The target is glutathione peroxidase from Gammaproteobacteria.

Target sequence: MKKYVWLGLLMAFSSMVHAKDCPAYFDYDLPKLHSNDTVNLCETAKDKVLLVVNTASHCGFTRQFGGLEKLHEQYEDKGLVVIGFASNDFDQEAKTEQEAARICKENFGVSFTMVAPSYVTGPRANPIFMEINKQSQAPDWNFNKYIIDADGHVLEHFPSAVEPDDASLVEAIESLVKKD

Starting minibinder sequence: SKEKRRLLRLLRKRLRDSENTVKKAIKRGMSEKDLSQAMDNFLKNQLNKEIFGSPEMQKLLQEMYDLFKKEKPKTEKDWKKFFKKLFKMIDDQ

All structures and outcomes here are computed predictions, and none has been measured in an experiment.

## Candidate 1: A38M

Binder Ala38, on helix 2, rests against the target's Trp141. With A38M, the design ranks far higher than the start and becomes the current lead. Methionine keeps the tryptophan contact and also reaches target Asp140, so its longer, flexible side chain probably fills space that alanine leaves empty.

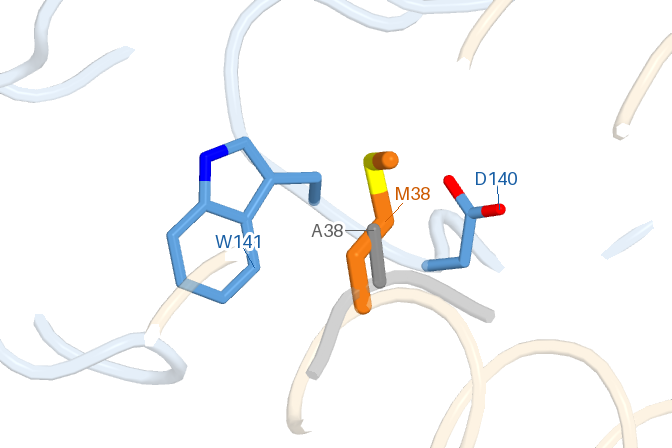
A38M beside target Asp140 and Trp141, with the old side chain in gray, the new one in orange and target residues in blue. Each close-up shows one of several predicted models, with close polar atoms joined by dashes; the text follows the consensus of the predictions, so the two can differ.

## Candidate 2: T21L

On helix 1 of the current lead, T21L replaces a threonine that touches target Ala161. The candidate ranks far lower. Leucine meets target Pro159 and Ser160 as well as Ala161, but touching more of this loop may simply mean crowding it.

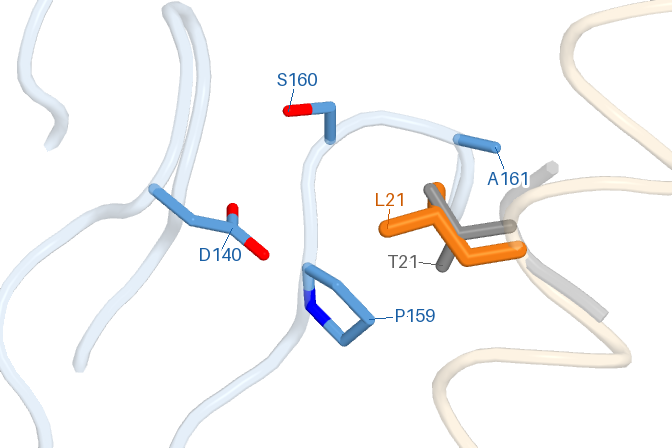
T21L with target Asp140, Pro159, Ser160 and Ala161.

## Candidate 3: T21M

T21M puts an unbranched side chain in place of the same threonine, opposite target Ala161. This edit is predicted to destabilize the complex. Methionine also spreads across target Pro159, Ser160 and Ala161. Its flexibility may explain why it costs less than leucine, though both seem too large here.

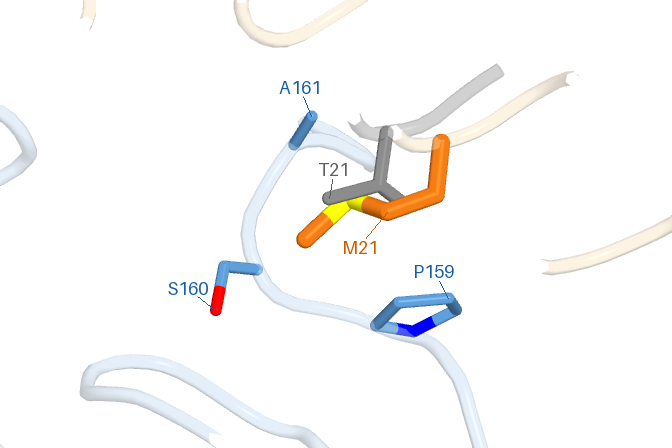
T21M facing target Pro159, Ser160 and Ala161.

## Candidate 4: N41I

Binder Asn41, on helix 2, lies against target Asp140 and hydrogen-bonds to its backbone. N41I ranks lower than the current lead. Isoleucine still touches Asp140 and adds target Phe90, but the extra nonpolar contact apparently does not repay the lost hydrogen bond.

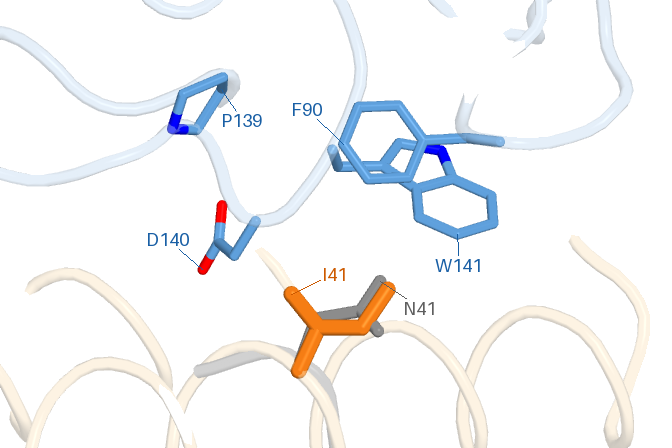
N41I among target Phe90, Pro139, Asp140 and Trp141.

## Candidate 5: R14T

R14T shortens a helix 1 arginine that leans on target Gln137. A large destabilization of the complex is predicted. Threonine makes no lasting target contact. Elsewhere, binder Met38 loses target Asp140, and binder Lys49 loses its hydrogen bonds to the backbone of target Asn133 and Lys134. The arginine may therefore help seat this whole side of the interface.

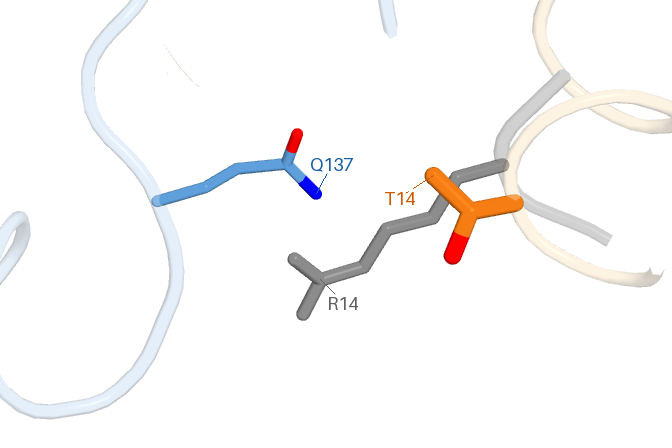
R14T opposite target Gln137.

## Candidate 6: R28A

Binder Arg28, on helix 1, touches target Phe61 and forms a salt bridge with target Glu163, but also sits near the target's positive Arg63. R28A leaves the ranking essentially unchanged and is not carried forward. Alanine has no persistent target contact, which suggests that the arginine's favorable interactions and its charge repulsion roughly cancel.

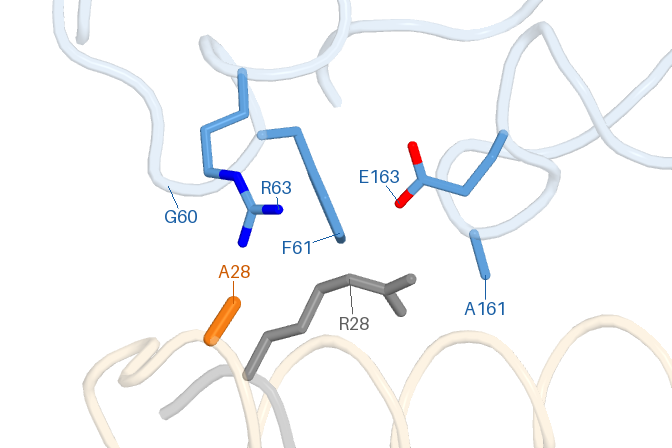
R28A with target Gly60, Phe61, Arg63, Ala161 and Glu163.

## Candidate 7: M38D

M38D puts a carboxylate where the binder's methionine lies against target Asp140 and Trp141. It ranks far below the current lead. No reliable binding arrangement emerges, so the new contacts cannot be read. Plausibly, a short, negative side chain both gives up the packing and repels Asp140.

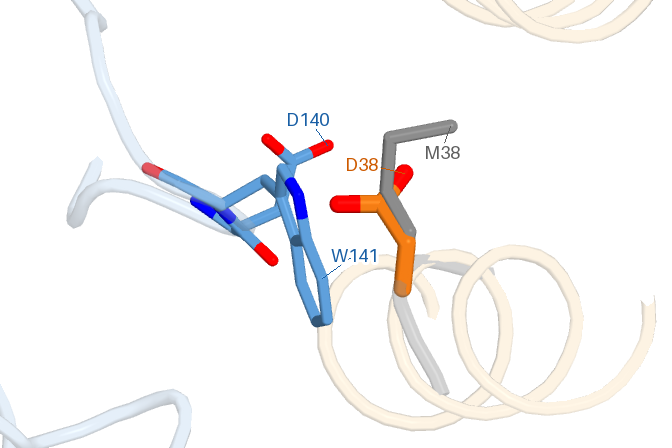
M38D, overlaid on the earlier design's pose, beside target Asp140 and Trp141.

## Candidate 8: Q46F

Binder Gln46, on helix 2, hydrogen-bonds to target Gln137, and Q46F replaces its amide with an aromatic ring. The edit is predicted to destabilize the complex greatly. Phenylalanine finds no stable partner on the target, while binder Arg14 picks up a hydrogen bond to Gln137. The bulky, nonpolar ring may be hard to accommodate at this polar spot.

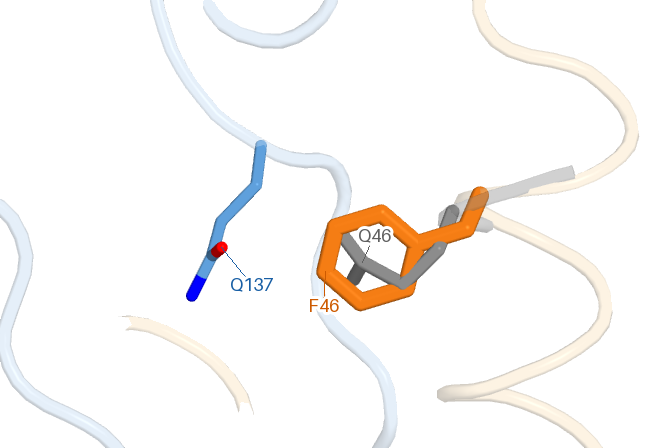
Q46F near target Gln137.

## Candidate 9: N45L

N45L removes a helix 2 amide that hydrogen-bonds to the backbone of target Ala138. The result ranks lower. Leucine packs against target Ala138 and Asp140, but binder Met38 loses Asp140, and binder Lys49 no longer bonds to the backbone of target Asn133 and Lys134. The asparagine's directional bond probably helps align the helix with the target loop.

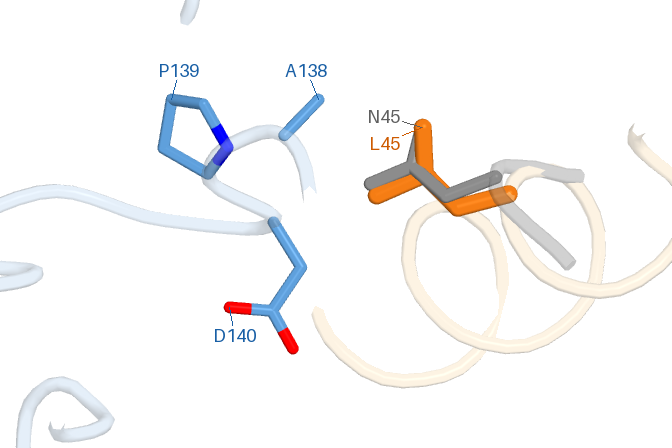
N45L along target Ala138, Pro139 and Asp140.

## Candidate 10: Q46N

Q46N keeps the amide that bonds to target Gln137 but shortens its reach by a methylene. The candidate ranks about level with the current lead, which keeps glutamine. Asparagine holds no consistent target contact, so that hydrogen bond seems dispensable. The phenylalanine penalty more likely comes from the ring itself.

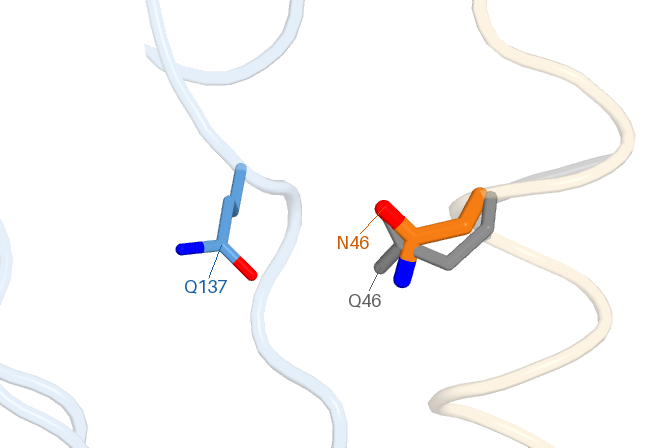
Q46N near target Gln137.

## Candidate 11: M30L

Binder Met30, in the loop between helices 1 and 2, touches target Phe61 and Trp141. M30L makes no clear difference to the ranking, and methionine stays. Leucine retains Trp141 and trades Phe61 for target Gly60, while binder Met38 loses target Asp140. Either hydrophobic side chain appears adequate in this loop.

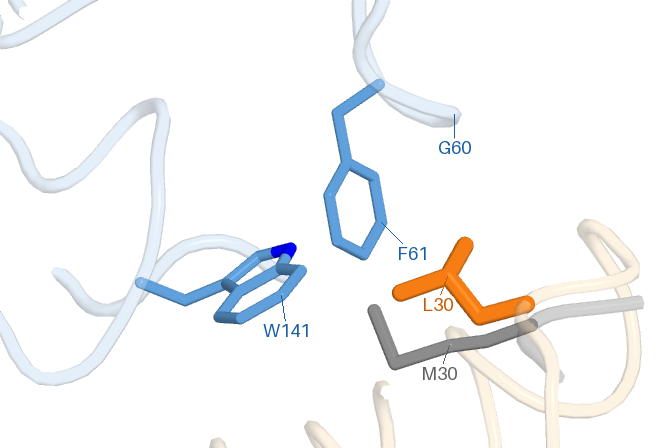
M30L with target Gly60, Phe61 and Trp141.

## Candidate 12: R28L

R28L revisits the binder arginine that touches target Phe61 and pairs with Glu163 near Arg63. This candidate ranks higher and becomes the current lead, carrying A38M and R28L. Leucine gives up the salt bridge and the repulsion, as alanine does, but keeps the Phe61 contact. That hydrophobic packing is the likely difference between them.

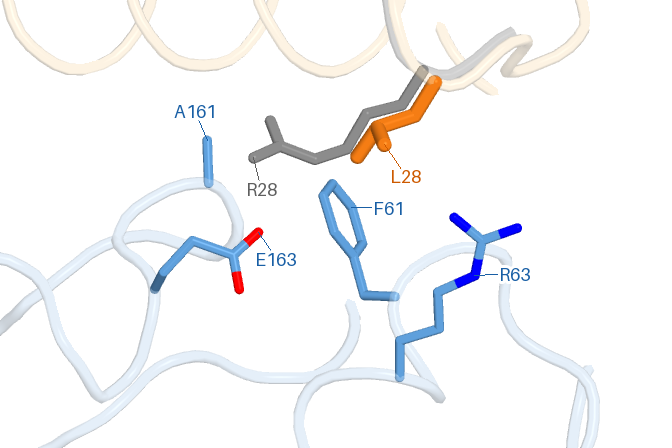
R28L with target Phe61, Arg63, Ala161 and Glu163.

## Candidate 13: D34L

In the current lead, Asp34 on helix 2 hydrogen-bonds to target Gln92 and rests on target Trp141. D34L sends the design far lower in the ranking. Leucine keeps the tryptophan contact but cannot bond to Gln92, and binder Met30 loses target Phe61. The polar link may help position the neighboring hydrophobic residues.

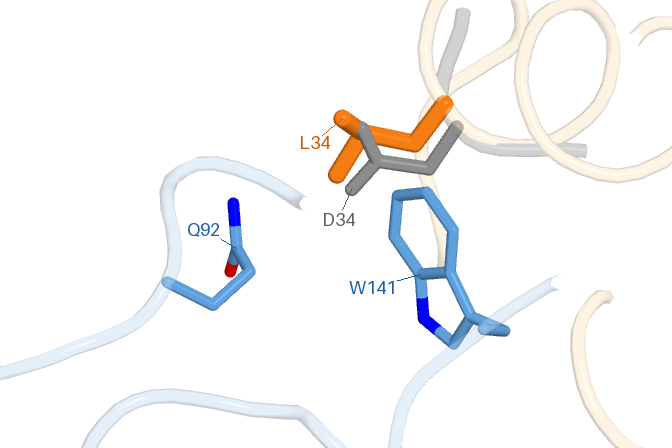
D34L beside target Gln92 and Trp141.

## Candidate 14: R14W

R14W substitutes a broad indole ring for the binder arginine against target Gln137. It ranks lower than the current lead. Tryptophan preserves that contact, and binder Asn45 gains a hydrogen bond to the backbone of target Pro139, so the contacts do not explain the drop. Still reaching Gln137 may be why the penalty is milder than with threonine.

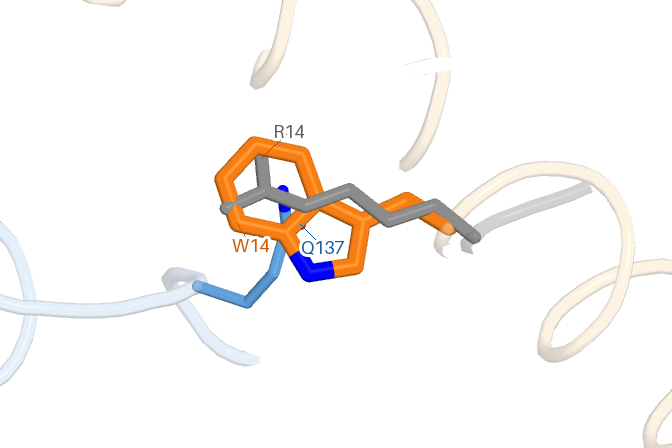
R14W opposite target Gln137.

## Candidate 15: T21L

T21L is now made with R28L in place, again replacing the threonine against target Ala161. The prediction is a strongly destabilized complex. Leucine contacts target Pro159, Ser160 and Ala161 as before, which points to a local size limit that the edit at binder position 28 does not relieve.

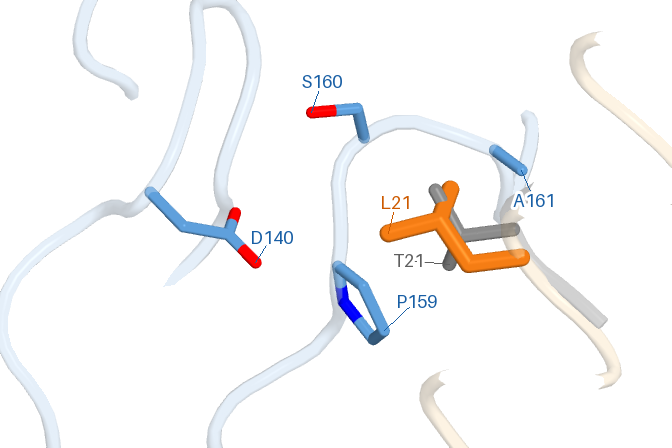
T21L shown with target Asp140, Pro159, Ser160 and Ala161.

## Candidate 16: N20Y

Binder Asn20, on helix 1, only grazes target Ala161. N20Y is predicted to stabilize the complex and joins the current lead. Tyrosine packs against Ala161, probably because its ring covers surface that the shorter asparagine can hardly reach.

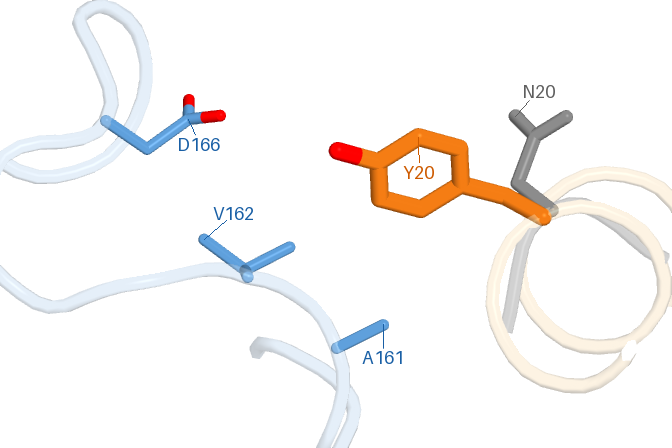
N20Y with target Ala161, Val162 and Asp166.

## The resulting design

Candidate 16 is the best overall. It combines A38M, R28L and N20Y, ranks far higher than the start and has a confidently predicted interface.

Final sequence: SKEKRRLLRLLRKRLRDSEYTVKKAIKLGMSEKDLSQMMDNFLKNQLNKEIFGSPEMQKLLQEMYDLFKKEKPKTEKDWKKFFKKLFKMIDDQ

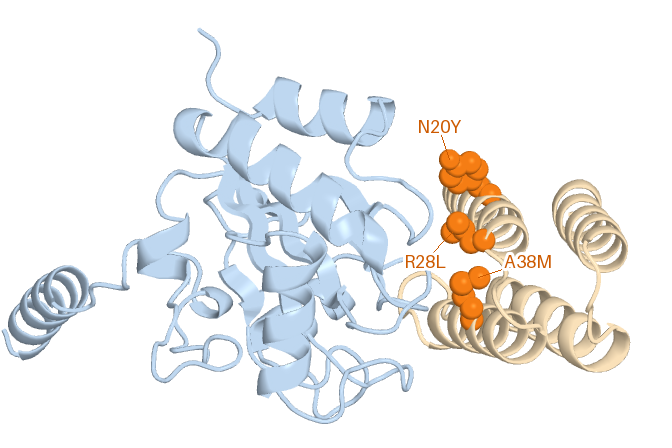
The whole final complex, with the target in pale blue, the binder in pale orange and the side chains changed by N20Y, R28L and A38M as orange spheres.

## What this target wants from a binder

The predictions favor hydrophobic side chains against the target's Phe61 and Trp141: leucine at binder position 28, methionine or leucine at 30, and methionine at 38. Near target Ala161, size matters differently at adjacent binder positions, with tyrosine favored at 20 and the small threonine at 21.

They also favor keeping polar anchors among those contacts. Binder Asp34 bonds to target Gln92, while binder Asn41 and Asn45 bond to the backbone of target Asp140 and Ala138. Hydrophobic replacements rank lower at each, even when they add packing. Binder Lys49 also bonds to the target backbone, though no edit tests it. Beside target Gln137, arginine is preferred at binder position 14, and either glutamine or asparagine serves at 46.

On the binder, the predictions argue against aspartate at 38, larger side chains at 21, phenylalanine at 46, and threonine or tryptophan at 14.